User: What is the target, and where does the binder sit?

Model: It is a glycolate utilization protein, or possibly one domain of it. The binder, an antibody Fv, covers a surface of helices and loops where acidic side chains mix with aromatic and aliphatic ones. Every structure and binding outcome here comes from computational prediction, not measurement.

User: These are the sequences, numbered sequentially along each chain.

Target: MITARTAQHVLAVAADRAATVGVPVNIAVLDAGAHLKAFIRMDGAVLGSIDVAMRKARTAVLFETTSEAVWDYCKPGAPAHALELTNGGLAPFAGGIPLKGPNGETLGAVGISGGTVSQDLEIAQAAVEAFDP

Starting binder: VH: EVQLQESGPSLVKPSQTLSLTCSVTGDSVKRGVWSWIRKFPGNKLEYMGYILRMGGTDYHPSLKSRISITRDTSKNQYYLQLNSVTTEDTATYYCASDVSGVWGAGTTVTVSS VL: DIVLTQSPATLSVTPGDSVSLSCRASQSVEERLHWYQQKSHESPRLLIKYVSYRLSGIPSRFSGSGSGTDFTLSINSVETEDFGMYFCQQSESGPATFGGGTKLEIK

The two are predicted to dock like this:
């Protein structure tokens, strides 16, 4: 179970990396039930990315994989084409990464949005590396 | 860390079925995207197909009639079966985690009489 | 199928030179373009995801750029360990496809 203290640490590491990258982002941490545990909007972050950050993390929790990997489920011609229209809308692009426990179980996820897809991914990866279950 | 290892025959006769196993440690084959890729003589890479969390598969159109990718989650393995091979199927075969970007060491399969 | 065309097929350079490798897609792959390195007798190694995200452990002399259909891998000051094959790969549309590769070799 992700605690508020752990979620705040993940947020702080993500925000620090975003400052180093030079892009303000929205940062969401969800728990294993895909409920919002912690969130920060950095000053100057795009408002439209508030929901996107949360949906990236939600996508990662619900499918127990990175948000970008879900594209292979739902892209045209894939076995679950149009899956991204379910669950209130998914974000099948980079920036959402599961927070995993010692047995590989999904304890939650971080979601980053506000930069390019590669910037969001860099920030998300740094946040995940700070997670200590 | 994720590790993948291919195993299977190095020589298969034309018209037979090529069967390979990918053994995975450090992650579960029931999650993510697990693929087979092959490299032909001459360094051309071909993405053969993958298997998803729910067991769905997608295959290269040129292979659809003769390829099967399956898995055994209790053994944490997934498999390639390629039917009716010809000498044009001679290649080095890799299994890979698309999520982590980690590939196995590869296994060279020669199709020859 | 989306065709990825890599150019040049071969680059012959001296260590210390800076190089650019091109990958052109037959239709837009958005930002779902990735770069692999394969050295002799090794399996391919993912260098860069999503155009410009460099994986952990990959030297900063590697960088990627581009969007849509035109992509570039740049190597500043090539080192002797960098010689080998480089492949681009798209994951936008099934089936995923690879470019034909660029061989980076010592002059």
């Amino acid at each position: 179970m992700i605690t508020a203290r752990t979620a705040q640490h993940v947020l702080a590491v993500a925000a620090d990396r975003a400052a180093t990258v030079g892009v303000p982002v929205n940062i969401a941490v969800l728990d294993a039930g895909a409920h919002l545990k912690a969130f920060i909007r950095m000053d100057g972050a795009v408002l439209g990315s508030i929901d996107v950050a949360m949906r990236k993390a939600r996508t990662a929790v619900l499918f127990e994989t990175t948000s970008e990997a879900v594209w292979d489920y739902c892209k045209p011609g894939a076995p679950a084409h149009a899956l991204e229209l379910t669950n209130g809308g998914l974000a099948p692009f980079a920036g959402g990464i599961p927070l995993k426990g010692p047995n590989g179980e999904t304890l939650g996820a971080v979601g980053i949005s506000g930069g390019t897809v590669s910037q969001d991914l860099e920030i998300a990866q740094a946040a995940v590396e700070a997670f200590d279950p | 860390e994720v590790q993948l290892q291919e195993s299977g025959p190095s020589l298969v006769k034309p018209s037979q079925t090529l069967s390979l196993t990918c053994s995975v440690t450090g992650d579960s084959v029931k999650r993510g995207v697990w693929s087979w890729i092959r490299k032909f003589p001459g360094n051309k890479l071909e993405y053969m197909g993958y298997i998803l969390r729910m067991g769905g598969t997608d295959y290269h159109p040129s292979l659809k009639s003769r390829i099967s990718i399956t898995r055994d989650t209790s053994k944490n393995q997934y498999y390639l079966q390629l039917n009716s091979v010809t000498t044009e199927d001679t290649a080095t075969y890799y299994c890979a985690s698309d999520v982590s970007g980690v590939w196995g060491a590869g296994t060279t399969v020669t199709v020859s009489s | 199928d989306i065709v990825l065309t890599q150019s040049p097929a071969t680059l012959s350079v001296t260590p210390g030179d800076s190089v650019s490798l091109s990958c052109r897609a037959s239709q837009s792959v958005e930002e779902r373009l990735h770069w692999y390195q394969q050295k002799s007798h090794e399996s391919p190694r993912l260098l860069i995801k999503y155009v410009s995200y460099r994986l952990s452990g990959i030297p900063s002399r590697f960088s990627g750029s581009g969007s849509g259909t035109d992509f570039t891998l740049s190597i500043n000051s090539v080192e002797t360990e960098d010689f080998g094959m480089y492949f681009c790969q798209q994951s936008e549309s099934g089936p995923a496809t690879f470019g034909g590769g660029t061989k980076l070799e010592i002059k």

Heavy-chain Tyr50 rests on target Asp72 and hydrogen-bonds to its backbone. Light-chain Arg32 lies against target Trp71 and bonds to the Pro92 backbone. What's the likely effect of heavy-chain tyrosine 50 to lysine with light-chain arginine 32 to glutamine?

Model: Likely a large loss in binding. No reliable pose emerges, so the new contacts are unknown. Both mutations disturb residues that combine packing with a hydrogen bond, and either could be responsible.

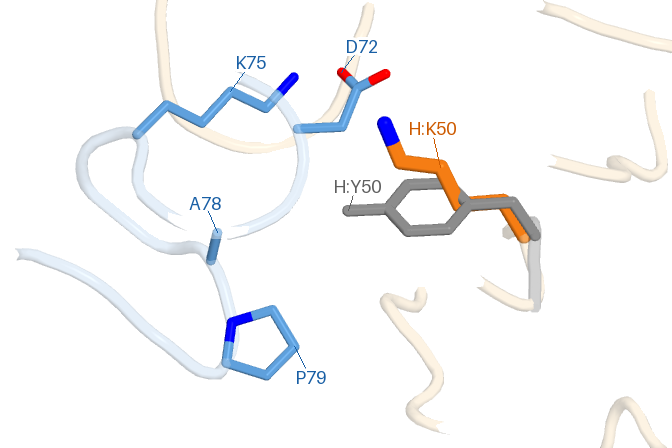
Heavy-chain tyrosine 50 to lysine beside target Asp72 and Lys75, with the old side chain gray, the new one orange and target residues blue. These views use one predicted model apiece and draw its polar contacts as dashes; the discussion ignores those that don't recur across predictions.

User: Heavy-chain Arg53 forms a salt bridge with target Glu64 and touches Tyr73. Light-chain Tyr50 covers target Glu68, Ala94 and Val117. Should heavy-chain arginine 53 to alanine with light-chain tyrosine 50 to lysine bind worse than the starting design?

Model: Yes, it is predicted to bind far worse, and its placement is uncertain. Losing the arginine's bulk or the tyrosine's ring could matter, but the pair cannot tell us which.

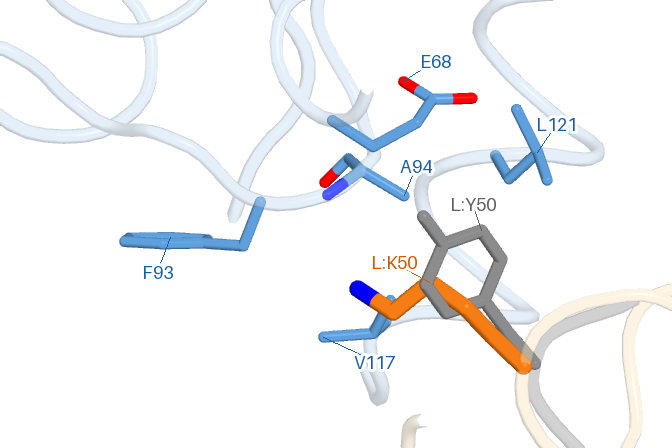
Light-chain tyrosine 50 to lysine, overlaid on the earlier design's pose, near target Glu68, Ala94 and Val117.

User: Heavy-chain Val99 grazes target Thr65, Thr66 and Ala69, while the backbone of light-chain Glu92 hydrogen-bonds to target Trp71. Say whether heavy-chain valine 99 to isoleucine with light-chain glutamate 92 to aspartate raises binding.

Model: It doesn't; it lowers predicted binding. Both changes are conservative, but without a trustworthy pose their effects on the contacts cannot be read.

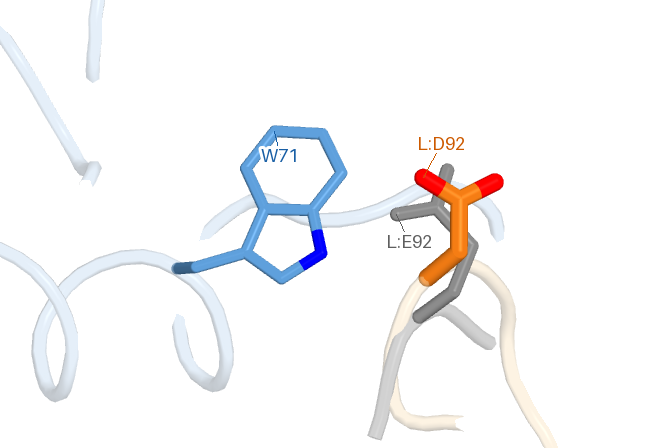
Light-chain glutamate 92 to aspartate, from the paired variant, with target Trp71.

User: Would light-chain glutamate 92 to aspartate alone, at that same backbone contact with target Trp71, bind less well than the starting design?

Model: Yes, less well in the model. The backbone bond survives, and light-chain Tyr53 even gains contact with target Gln125, so the contacts don't explain the decline. The starting design remains the current lead.

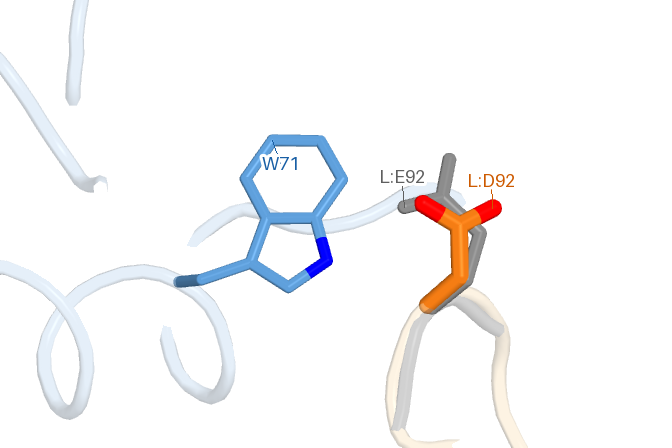
Light-chain glutamate 92 to aspartate on its own, with target Trp71.

User: Heavy-chain Asp58, in CDR-H2, only brushes target Gly77. If I drop aspartate 58 to leucine from the panel, would I miss a better binder?

Model: Yes, keep it; it is predicted to bind better. Leucine settles against target Gly77 and Ala78. This stretch of loop offers a carboxylate no charged partner, so a nonpolar side chain probably suits it better. The variant becomes the current lead.

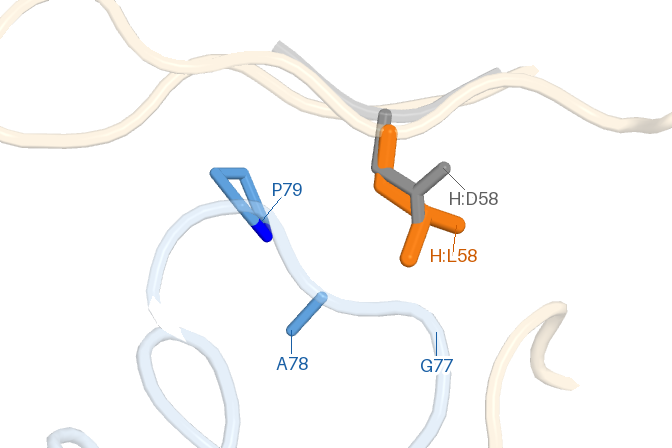
Heavy-chain aspartate 58 to leucine beside target Gly77, Ala78 and Pro79.

User: In this lead, heavy-chain Tyr50 contacts target Asp72 and Lys75 and still bonds to the Asp72 backbone. What verdict would you give tyrosine 50 to tryptophan?

Model: Unfavourable; predicted binding falls sharply. Tryptophan touches the same residues but lacks the hydrogen bond. Nearby, heavy-chain Leu52 loses target Pro79 and heavy-chain Arg53 loses target Tyr73. The tyrosine hydroxyl seems important, and the larger ring may displace the loop.

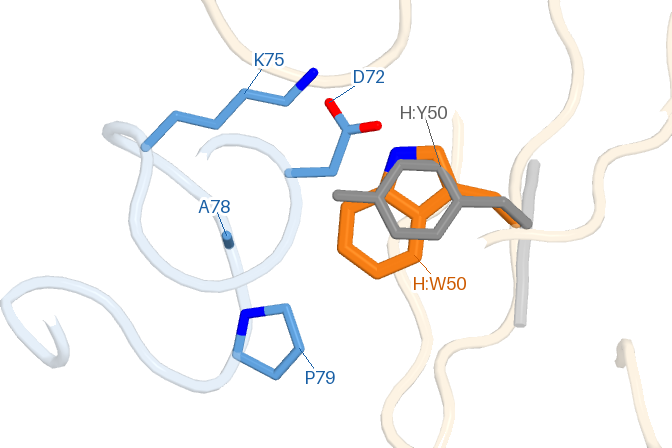
Heavy-chain tyrosine 50 to tryptophan near target Asp72, Lys75 and Pro79.

User: Heavy-chain Arg53 has its salt bridge to target Glu64 and its contact with Tyr73. What's the likely effect of arginine 53 to isoleucine?

Model: Likely a gain in binding. The salt bridge goes, but isoleucine stays against target Tyr73. Heavy-chain Arg31 now meets target Glu64, while light-chain Lys49 loses contact with target Leu121. Nonpolar contact with the tyrosine ring may be what this position mainly needs. This is now the current lead, carrying heavy-chain Ile53 and Leu58.

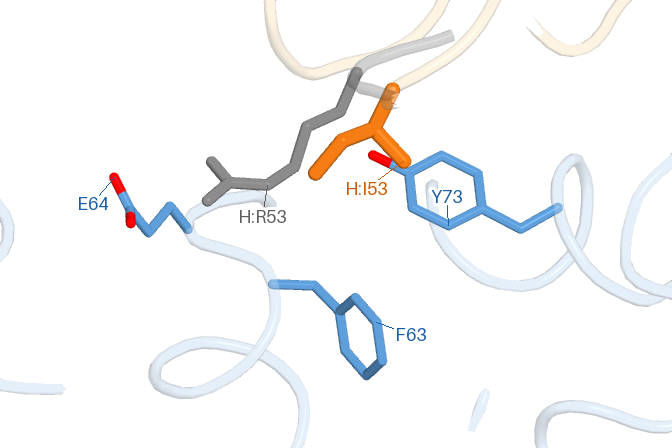
Heavy-chain arginine 53 to isoleucine with target Phe63, Glu64 and Tyr73.

User: Light-chain Ser52, in CDR-L2, hydrogen-bonds to target Ser118. Should serine 52 to asparagine bind worse than the current lead?

Model: No, it should bind about the same. Asparagine makes the bond too, so one small polar group apparently substitutes for another. The lead keeps serine.

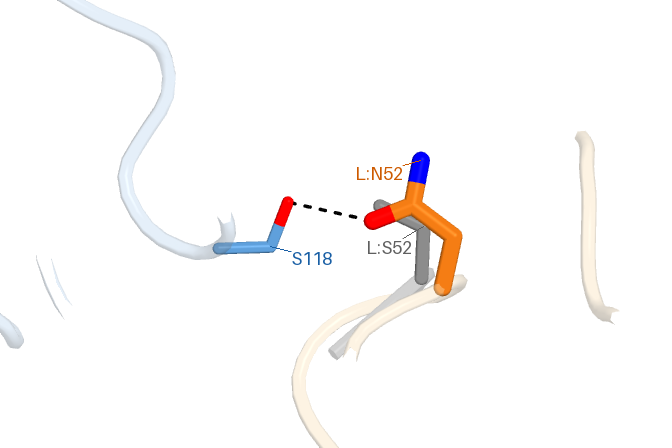
Light-chain serine 52 to asparagine beside target Ser118.

User: Heavy-chain Gly32 skims target Thr65 and Tyr73. Light-chain Tyr53 lies along a target helix at Ser118, Leu121 and Glu122. Say whether heavy-chain glycine 32 to asparagine with light-chain tyrosine 53 to valine raises binding.

Model: It doesn't; the prediction is much lower. Asparagine bonds to target Thr65, and valine keeps the helix contacts. Light-chain Glu31 gains bonds to target Ser118, and light-chain Lys49 regains target Leu121. However, light-chain Tyr50 loses target Val117, and light-chain Ser52 loses its bond. Valine may cover the helix less fully, or the loop may need glycine's flexibility; the pair doesn't separate these possibilities.

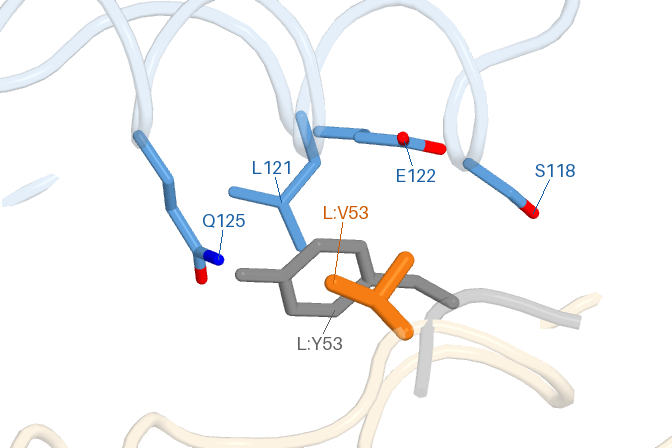
Light-chain tyrosine 53 to valine with target Ser118, Leu121, Glu122 and Gln125.

User: Light-chain Arg32, in CDR-L1, lies against target Trp71 and bonds to the Pro92 backbone. Would arginine 32 to glycine bind less well than the current lead?

Model: Yes, far less well by prediction. Glycine makes no lasting contact. Arginine probably works here because it is long enough to lie along the indole ring while donating a hydrogen bond to a backbone carbonyl.

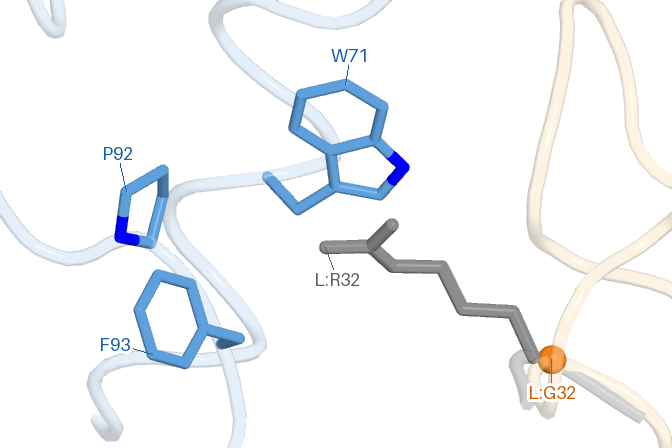
Light-chain arginine 32 to glycine with target Trp71, Pro92 and Phe93.

User: Light-chain Tyr50 now touches target Glu68, Ala94, Val117, Ser118 and Leu121. Would dropping tyrosine 50 to arginine mean missing a better binder?

Model: No, drop it; modelled binding declines steeply. Arginine forms a salt bridge with target Glu68, bonds to Ser118 and keeps Val117, but gives up Ala94 and Leu121. Light-chain Ser52 also loses its bond, and light-chain Tyr53 loses target Glu122. This partly nonpolar patch seems to prefer a ring to a long, charged chain, which also fits the earlier variant containing lysine here.

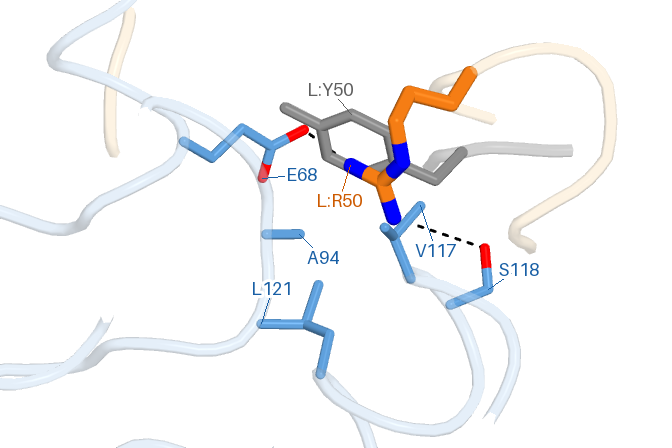
Light-chain tyrosine 50 to arginine among target Glu68, Ala94, Val117, Ser118 and Leu121.

User: Light-chain Ser91, in CDR-L3, hydrogen-bonds to target Trp71 through its backbone. What verdict would you give serine 91 to leucine?

Model: Unfavourable; computed binding goes down. The backbone bond persists and leucine adds no target contact, leaving the loss unexplained. The extra bulk might crowd the antibody's own loops.

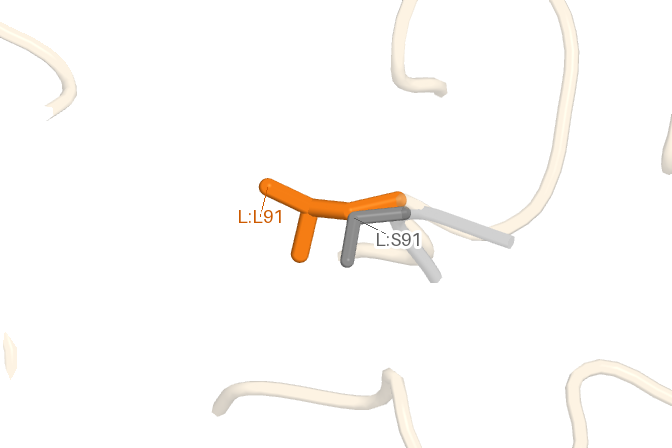
Light-chain serine 91 to leucine, with no target residue near enough to be drawn.

User: In the current lead, heavy-chain Leu58 makes only light contact with target Lys75, Gly77, Ala78 and Pro79. What's the likely effect of leucine 58 to valine?

Model: Likely a loss in binding. Valine rests on target Pro79, and the backbone bond from light-chain Gly94 to target Lys75 disappears. Since leucine fares better than both aspartate and valine, its reach and shape may matter along with its nonpolar character.

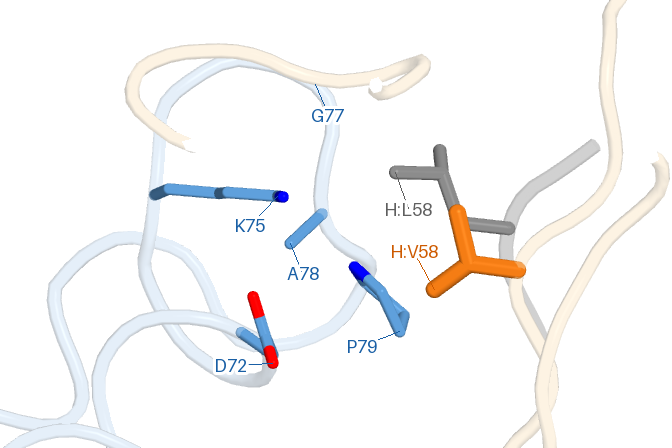
Heavy-chain leucine 58 to valine near target Lys75, Gly77, Ala78 and Pro79.

User: Light-chain Tyr50 spans target Glu68, Ala94, Val117, Ser118 and Leu121, and light-chain Ser52 bonds to Ser118. Should tyrosine 50 to histidine with serine 52 to alanine bind worse than the current lead?

Model: No, it should bind better, and it becomes the lead. Histidine retains target Glu68, Ala94 and Val117, while alanine only brushes Ser118. A compact ring may preserve the useful packing, and the serine's bond appears dispensable in this combination. Neither mutation can be credited separately.

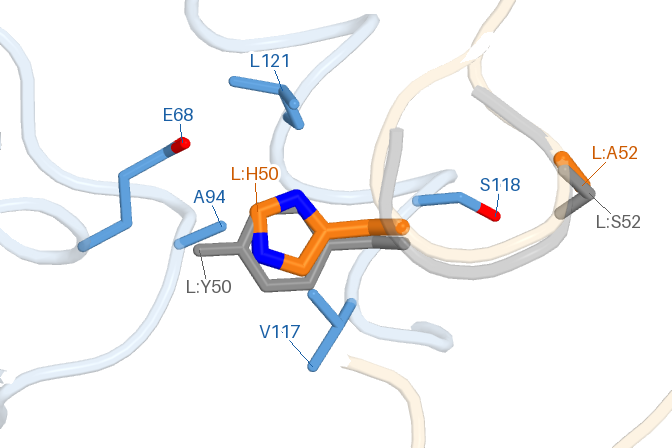
Light-chain tyrosine 50 to histidine and serine 52 to alanine with target Glu68, Ala94, Val117, Ser118 and Leu121.

User: Which design is best overall?

Model: That last variant, with heavy-chain Ile53 and Leu58 and light-chain His50 and Ala52. It is predicted to bind far better than the start, and its interface is modelled with confidence.

Final binder: VH: EVQLQESGPSLVKPSQTLSLTCSVTGDSVKRGVWSWIRKFPGNKLEYMGYILIMGGTLYHPSLKSRISITRDTSKNQYYLQLNSVTTEDTATYYCASDVSGVWGAGTTVTVSS VL: DIVLTQSPATLSVTPGDSVSLSCRASQSVEERLHWYQQKSHESPRLLIKHVAYRLSGIPSRFSGSGSGTDFTLSINSVETEDFGMYFCQQSESGPATFGGGTKLEIK

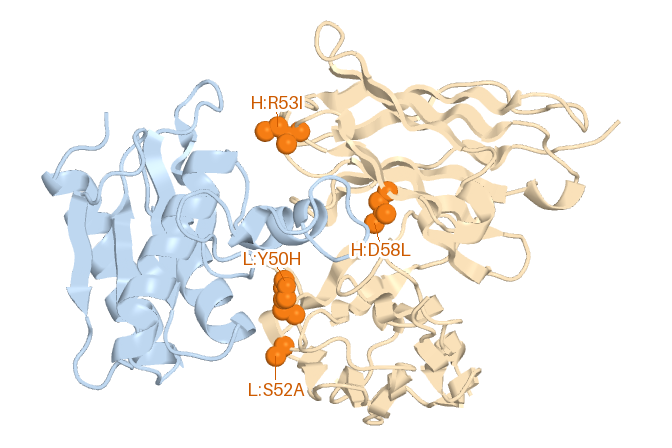
The final complex, with the target pale blue, the binder pale orange and side chains that differ from the start as orange spheres.

User: What does this target want from a binder?

Model: The predictions favor keeping heavy-chain Tyr50, whose ring and hydroxyl engage target Asp72, and light-chain Arg32, which spans target Trp71 and Pro92. They favor nonpolar side chains in CDR-H2: Leu52 and Ile53 against target Tyr73, and Leu58 near the Gly77 loop, though its contact is light.

At light-chain position 50 they favor a ring over target Glu68, Ala94 and Val117, best of all histidine paired with Ala52. Light-chain Tyr53 covers the neighboring target helix, though its contribution is never isolated. Heavy-chain Arg31 and light-chain Lys49 supply salt bridges to target Glu64 and Glu68.

The predictions discourage enlarging heavy-chain Tyr50, shortening heavy-chain Leu58 or stripping away light-chain Arg32. Light-chain Ser91 and Glu92 are best left alone, even though their contacts run through the backbone. Avoid trading a well-fitted ring for a salt bridge, as arginine does at light-chain position 50.